Scientist: The target is a DUF2642 domain-containing protein from Bacillaceae, possibly just one domain of it: MISSVEPFLFQTLQSTLGQHVVIQTTKGSMRGRLTDVKPDHLTLQMEDATFLIRTQEIVWVLPKA

The starting design is an 88-residue minibinder: SKREKVEAFVKEMINILADLSKKAGKRLRRIVEEEFDEIDFENPRKAGLQIFLGALFVLKKVPTKDLEAKDRTLQKLEDAYNEFMRKN

Here is the predicted structure of the unmutated complex.
């Protein structure tokens, strides 16, 4: 049985697609443009690199202006 | 002031989480304190989304078998966020 929190969180996060974000992970923070939101990972585009970040590693996503 | 409205919203979200889990309330407070410079206190609509997402991530990680309580807490967070956004 699963609460509604996870689907709702991903729906809300999808509303920030294309924005610059700060992602706090268990290993440190990363900054870039949020280009994909999937149940198991996010895709973060930086200048010359694309990063896939596992949902389990995410502490917080903070959208920036 | 805009900052005062955002600070009140932070306190409200912390309190909603704390009613479910004292640790969850403390977790959101810590995150806001650690990321203070990244939160746009002079833009209530942006700050509102920033704080709401923080609260959702904290709630996601609350280890509880009482899924109904977790869903009730989600509804309280959403209601508070929607009211904040309506006013700002």
């Amino acid at each position: 049985m699963i609460s509604s929190v996870e689907p709702f969180l991903f729906q809300t996060l999808q509303s920030t697609l294309g924005q610059h974000v700060v992602i706090q992970t268990t290993k440190g923070s990363m900054r870039g443009r949020l280009t994909d939101v999937k149940p198991d990972h996010l895709t973060l585009q930086m200048e010359d690199a694309t990063f896939l970040i596992r949902t389990q590693e995410i502490v917080w996503v903070l959208p920036k202006a | 002031s805009k900052r005062e409205k955002v600070e009140a919203f932070v306190k409200e979200m912390i309190n909603i989480l704390a009613d479910l889990s004292k640790k969850a309330g403390k977790r959101l407070r810590r995150i806001v304190e650690e990321e203070f410079d990244e939160i746009d206190f002079e833009n209530p609509r942006k700050a509102g989304l920033q704080i709401f997402l923080g609260a959702l991530f904290v709630l996601k990680k609350v280890p509880t078998k009482d899924l109904e309580a977790k869903d009730r807490t989600l509804q309280k967070l959403e209601d508070a966020y929607n009211e904040f956004m309506r006013k700002n």

Where do they meet?

Colleague: The binder's helix 3 supplies a hydrophobic core, with L53, L56 and F57 covering the target's helical F8, L9, T12 and L13 and its strand from V59 to P63. Binder helix 2 reaches target W60, R31 and K64, while helix 4 lies against the target's N-terminus. All structures and binding outcomes here are predictions from a modelled interface, not measurements. Each mutant is built on the best design so far, the reference, and compared with it.

Scientist: What do G54Y and F57I do to the binder?

Colleague: This mutant is predicted to bind much more weakly. In the reference, G54 just grazes target W60, while F57 lies between target L9 and L13 and the stretch from I58 to V61. The mutant cannot be placed reliably, so its contacts are unknown and neither substitution can be singled out.

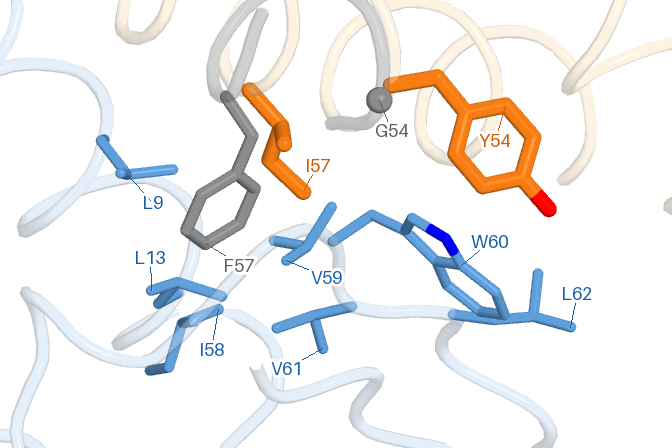
G54Y and F57I near target L9, L13 and I58 to L62, with old side chains gray, new ones orange and target residues blue. These views use one predicted model apiece and draw its polar contacts as dashes; the description keeps to bonds found in a majority of the models.

Scientist: How about L53H with L56H?

Colleague: It is expected to be a far weaker binder. Binder L53 normally meets target T12, L13 and P63, and L56 meets F8, L9 and T12. No dependable arrangement emerges for the histidines, whose polar rings probably suit this greasy surface poorly.

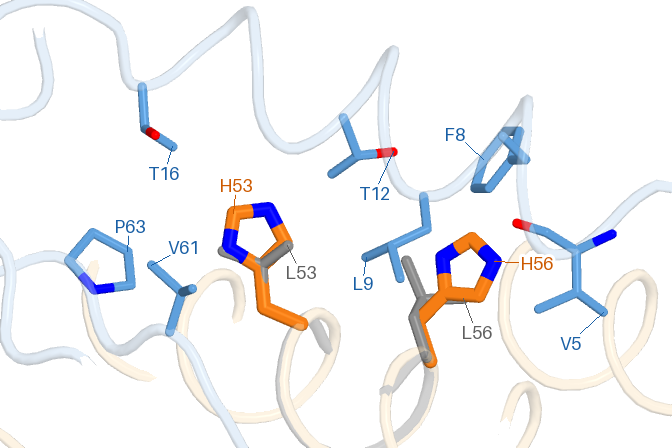
L53H and L56H laid onto the reference pose, near target F8, L9, T12 and P63.

Scientist: And Q50I?

Colleague: That is predicted to destabilize the complex. Glutamine rests on target L62 and P63 and hydrogen-bonds to the P63 backbone. Isoleucine touches target W60 and L62 but cannot make that bond, which seems the likely cost.

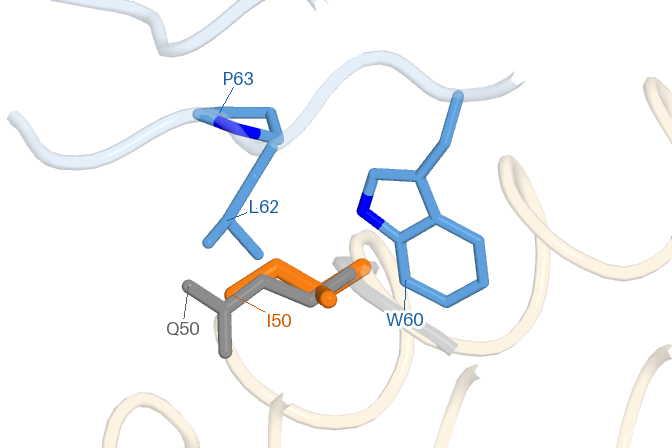
Q50I beside target W60, L62 and P63.

Scientist: What happens with L56M?

Colleague: Predicted binding is about the same, so the reference stays. Methionine covers target F8, L9 and T12 as leucine does, suggesting that a flexible hydrophobic chain of similar size can serve here.

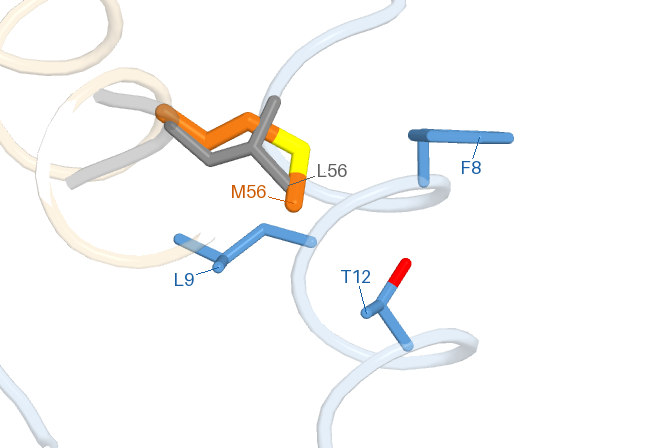
L56M beside target F8, L9 and T12.

Scientist: What about L56W together with L67Y?

Colleague: The pair is predicted to bind far more weakly. Binder L56 sits against the target's first helix, and L67, in binder helix 4, against target M1 and I2. Larger rings may crowd these sites, but the mutant's placement is too uncertain to tell.

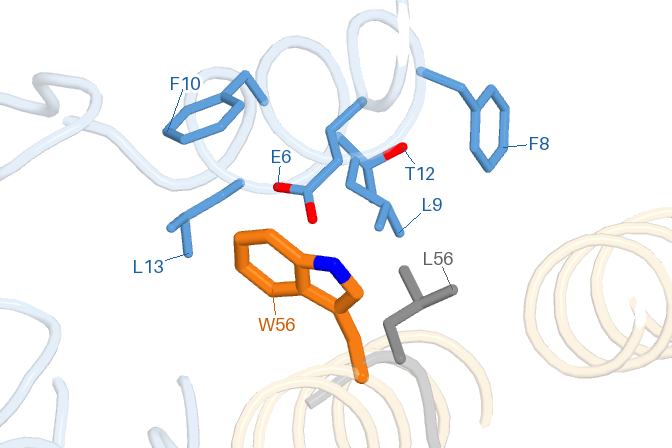
L56W near target F8, L9, T12 and L13.

Scientist: And K46R with L49V?

Colleague: That mutant is expected to be a weaker binder. Binder K46 hydrogen-bonds to the backbone of target K64, whereas arginine finds no lasting partner. Valine gives up leucine's contact with target P63 and only brushes T16. Either loss could loosen this end of helix 3.

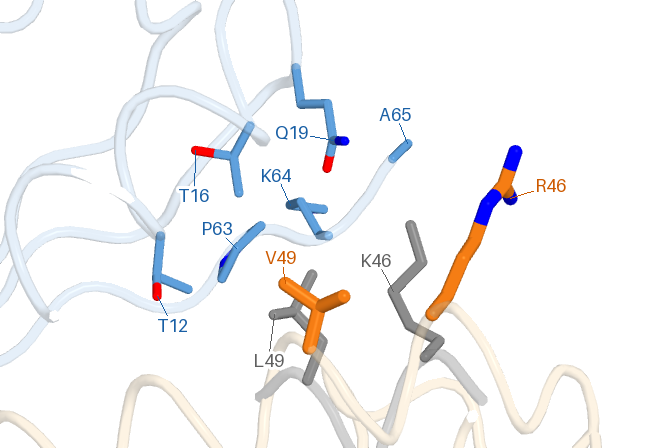
K46R and L49V near target T16, P63 and K64.

Scientist: What does K60R do?

Colleague: It is predicted to bind more tightly and becomes the reference. Arginine keeps lysine's contacts with target E6 and L9, adding a salt bridge to E6 and hydrogen bonds to the backbone of T55 and I58. The charge is unchanged, so the gain plausibly comes from the guanidinium group reaching several acceptors at once.

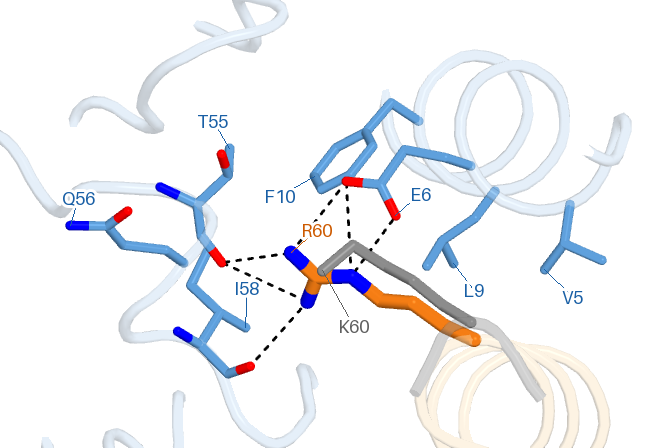
K60R among target E6, L9, T55 and I58.

Scientist: How does L59F fare?

Colleague: It is predicted to destabilize the complex greatly. Both side chains touch target V5, but binder L56 loses target T12, and binder R60 loses its bond to target I58. The ring may displace helix 3, though the contacts hardly explain so large an effect.

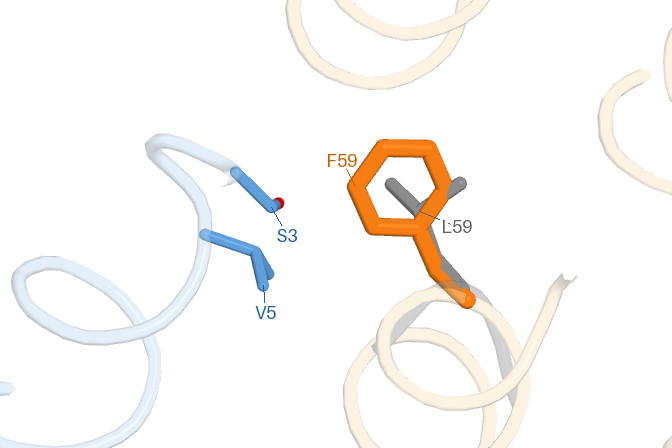
L59F beside target S3 and V5.

Scientist: And F57S?

Colleague: This is expected to be a much weaker binder. Phenylalanine spans target L9 and I58 through V61, while serine only touches W60 and bonds to the V61 backbone. A new hydrogen bond apparently cannot repay the loss of so much hydrophobic contact.

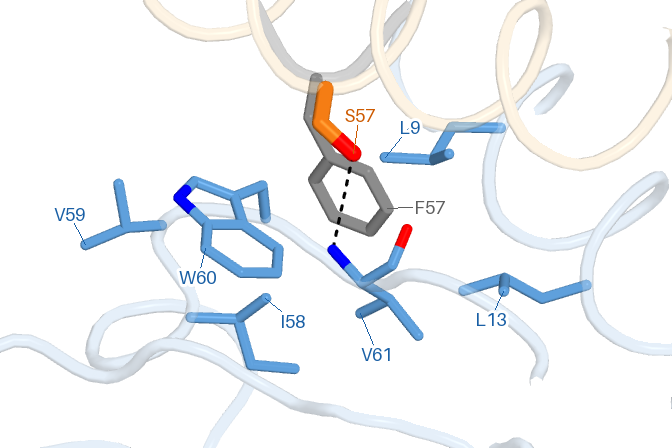
F57S near target L9, L13 and I58 to V61.

Scientist: What about K46L plus E78K?

Colleague: The mutant is predicted to bind much more tightly, and both substitutions join R60 in the reference. Leucine trades lysine's backbone hydrogen bond for contact along target P63, K64 and A65. Binder position 78 touches target F8 either way. The broader nonpolar contact is a plausible cause, but the charge reversal at 78 may contribute too.

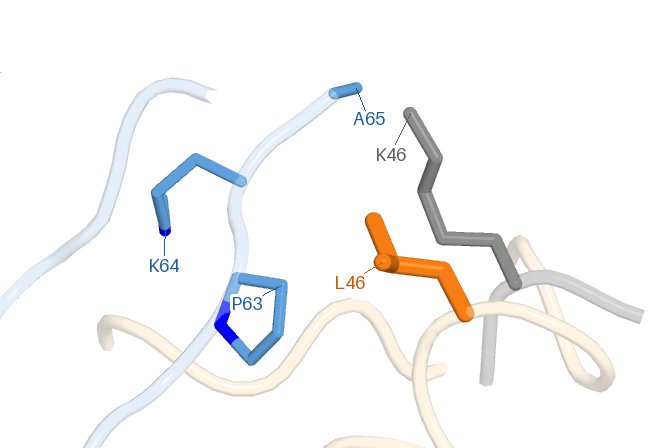
K46L beside target P63, K64 and A65.

Scientist: How do V32I and Q50I do together?

Colleague: They are predicted to destabilize the complex severely. In binder helix 2, V32 rests on target W60, which isoleucine scarcely reaches. Binder position 50 again loses its bond to the target's P63 backbone. That echoes Q50I alone, although the changed reference leaves each substitution's share uncertain.

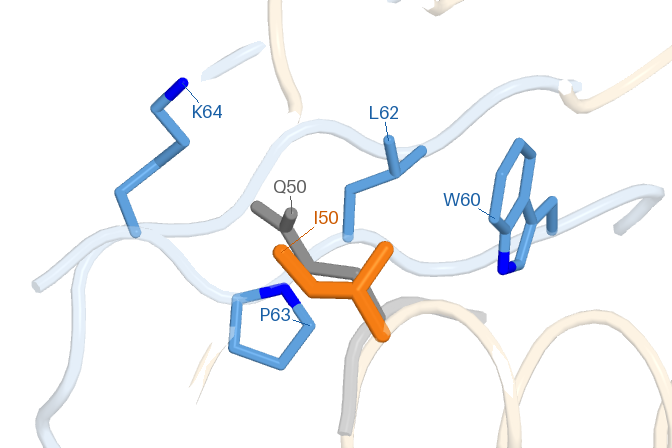
Q50I near target W60, L62, P63 and K64.

Scientist: And Q50I with G54Y?

Colleague: This pair is predicted to bind much more weakly. Tyrosine reaches target W60 and L62, where glycine offers almost nothing, but isoleucine forfeits the bond to the target's P63 backbone. The ring may fail to compensate or may add strain of its own.

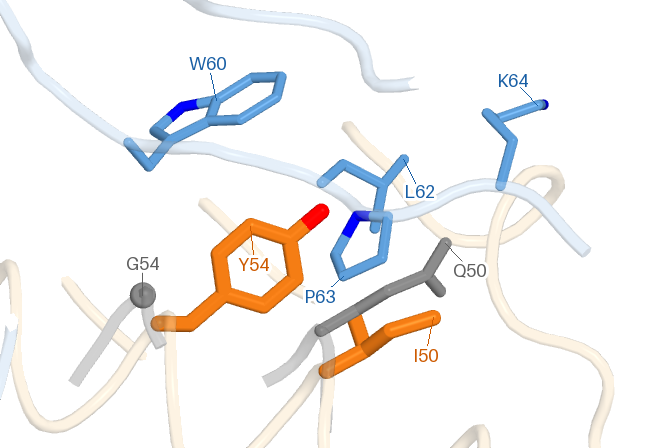
Q50I and G54Y near target W60, L62 and P63.

Scientist: What comes of I39R?

Colleague: It is expected to be a weaker binder. I39, in a binder loop, leans on target W60, while arginine makes no persistent contact. A charged group is probably a poorer cover for that side of the ring.

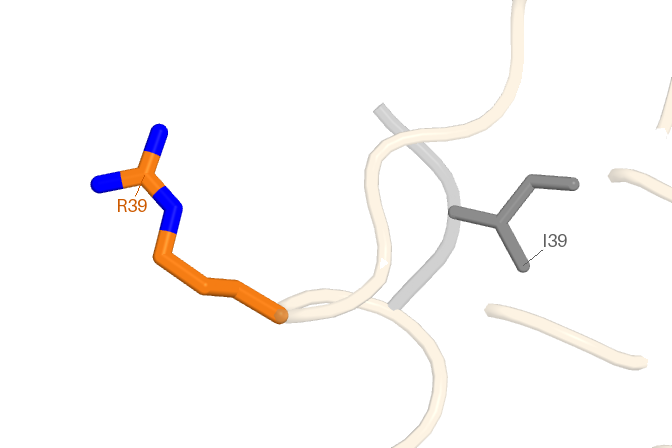
I39R with the old binder laid onto the new pose and no target residue close enough to draw.

Scientist: What about E35P and E38M?

Colleague: Together they are predicted to destabilize the complex greatly. Binder E35 touches target Q24, W60 and L62 and hydrogen-bonds to S29; proline keeps none of this and may distort helix 2. Methionine touches target V22 and L62 but cannot replace glutamate's salt bridges to target R31 and K64.

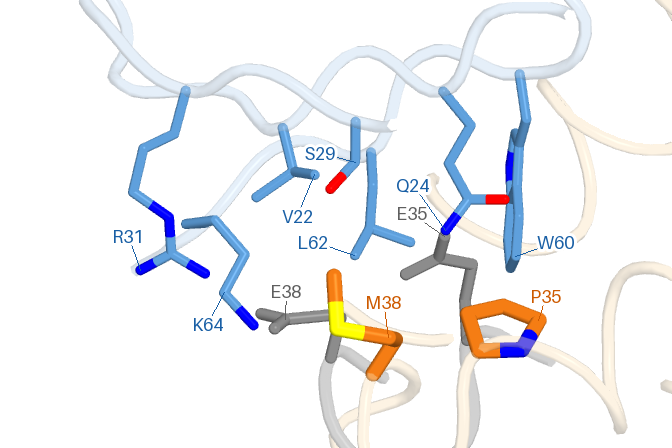
E35P and E38M near target Q24, S29, R31, W60 and K64.

Scientist: And L56V with L59F?

Colleague: That mutant is predicted to bind far more weakly. The shorter valine keeps target L9 but loses F8 and T12. Phenylalanine stays on target V5, while binder R60 loses its backbone hydrogen bonds. Since L59F is already very costly alone, valine's part is unclear.

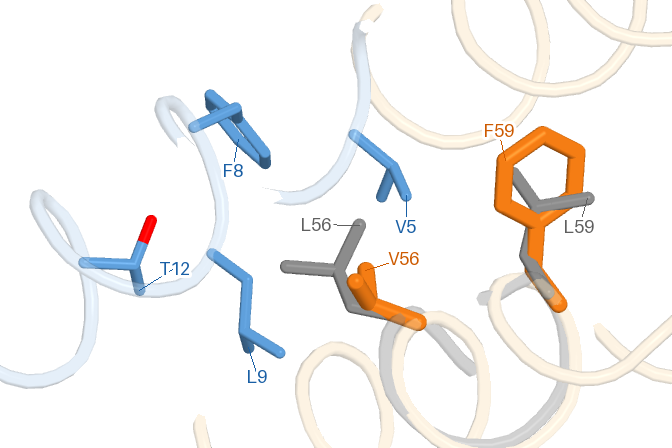
L56V and L59F near target V5, F8, L9 and T12.

Scientist: How does Q50Y with L53I fare?

Colleague: It is expected to be a much weaker binder. Tyrosine lies along target W60, L62 and P63 without the hydrogen bonds seen with glutamine. Isoleucine keeps leucine's partners and adds target V61. The missing bonds may matter, as may isoleucine's poorer fit in a helix.

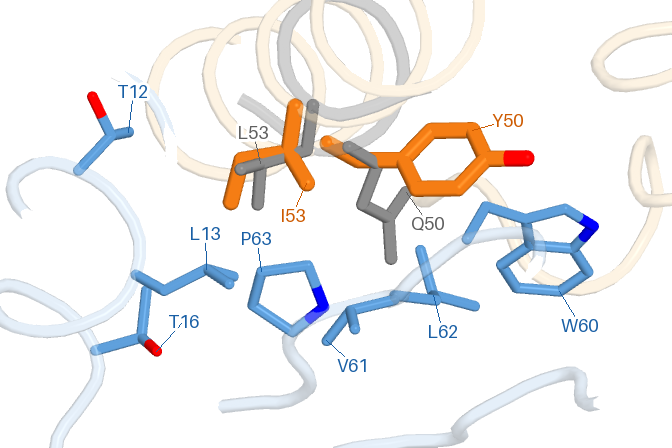
Q50Y and L53I near target T12, L13 and W60 to P63.

Scientist: What does G54N do?

Colleague: It is predicted to destabilize the complex substantially. Where glycine skims target W60, asparagine bonds to the target's V61 backbone. Burying a polar amide beside target W60 and L62 may cost more than that bond returns.

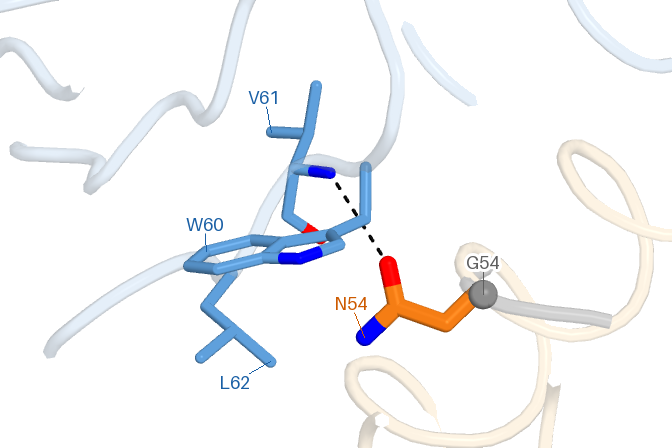
G54N beside target W60, V61 and L62.

Scientist: And G54L with D71E?

Colleague: The pair is predicted to stabilize the complex, and both enter the reference. Leucine settles against target W60 and L62. In helix 4, glutamate keeps aspartate's bonds to target S3 and the S4 backbone, and also bonds to the S4 side chain. Nonpolar filling and longer reach could each help. Binder helix 2 loses contacts with target Q24 and W60 here just as with G54N, so those losses alone seem not to decide the outcome.

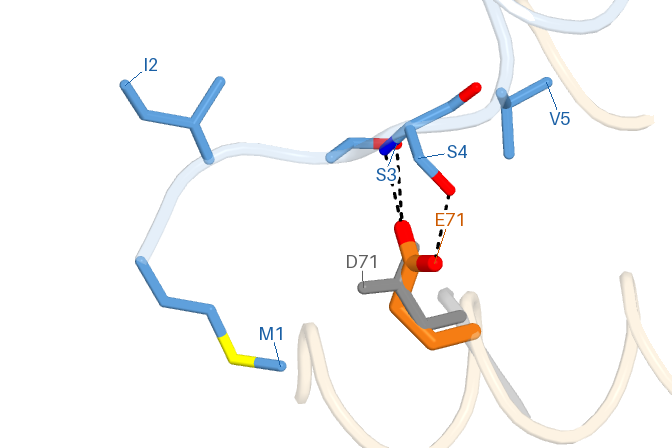
D71E beside target M1 to V5.

Scientist: What about F52H with L56M?

Colleague: Predicted binding is essentially unchanged, and the reference is kept. Histidine has only a glancing contact with target F8, phenylalanine's partner, while methionine retains target F8 and L9 and adds T12. The effects may be small or may cancel.

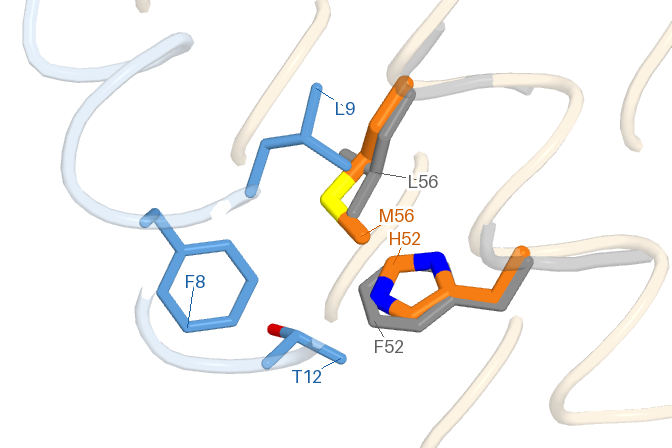
F52H and L56M near target F8, L9 and T12.

Scientist: Which design comes out best overall?

Colleague: The one carrying K46L, G54L, K60R, D71E and E78K. It has a confidently modelled interface and is predicted to bind much more tightly than the start: SKREKVEAFVKEMINILADLSKKAGKRLRRIVEEEFDEIDFENPRLAGLQIFLLALFVLRKVPTKDLEAKERTLQKLKDAYNEFMRKN

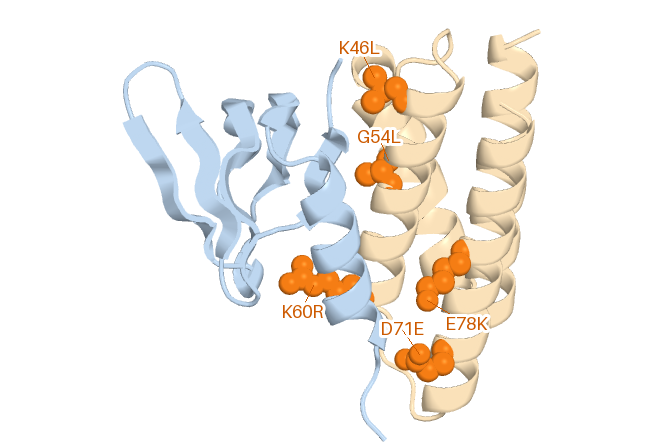
The whole final complex, with the target pale blue, the binder pale orange and side chains that differ from the start as orange spheres.

Scientist: So what does this target want from a binder?

Colleague: The predictions favor a hydrophobic face on binder helix 3, with phenylalanine at 57 bridging the target's helix and strand, leucine at 53 and 59, and leucine or methionine at 56. Leucines at 46 and 54 extend that face along target W60 to A65, though their support comes only from pairings with E78K and D71E, respectively.

Around this core, they favor polar side chains with definite partners: binder Q50 for the target's P63 backbone, R60 for target E6 and the T55 and I58 backbone, E38 for target R31 and K64, and E71 for target S3 and S4. Of these, Q50 and R60 are backed by single substitutions.

They argue against serine at binder position 57, asparagine at 54, phenylalanine at 59, arginine at 39 and giving up glutamine at 50. With less certainty, because the evidence comes from pairs, they also disfavor histidines at 53 and 56, tryptophan at 56 and proline in helix 2.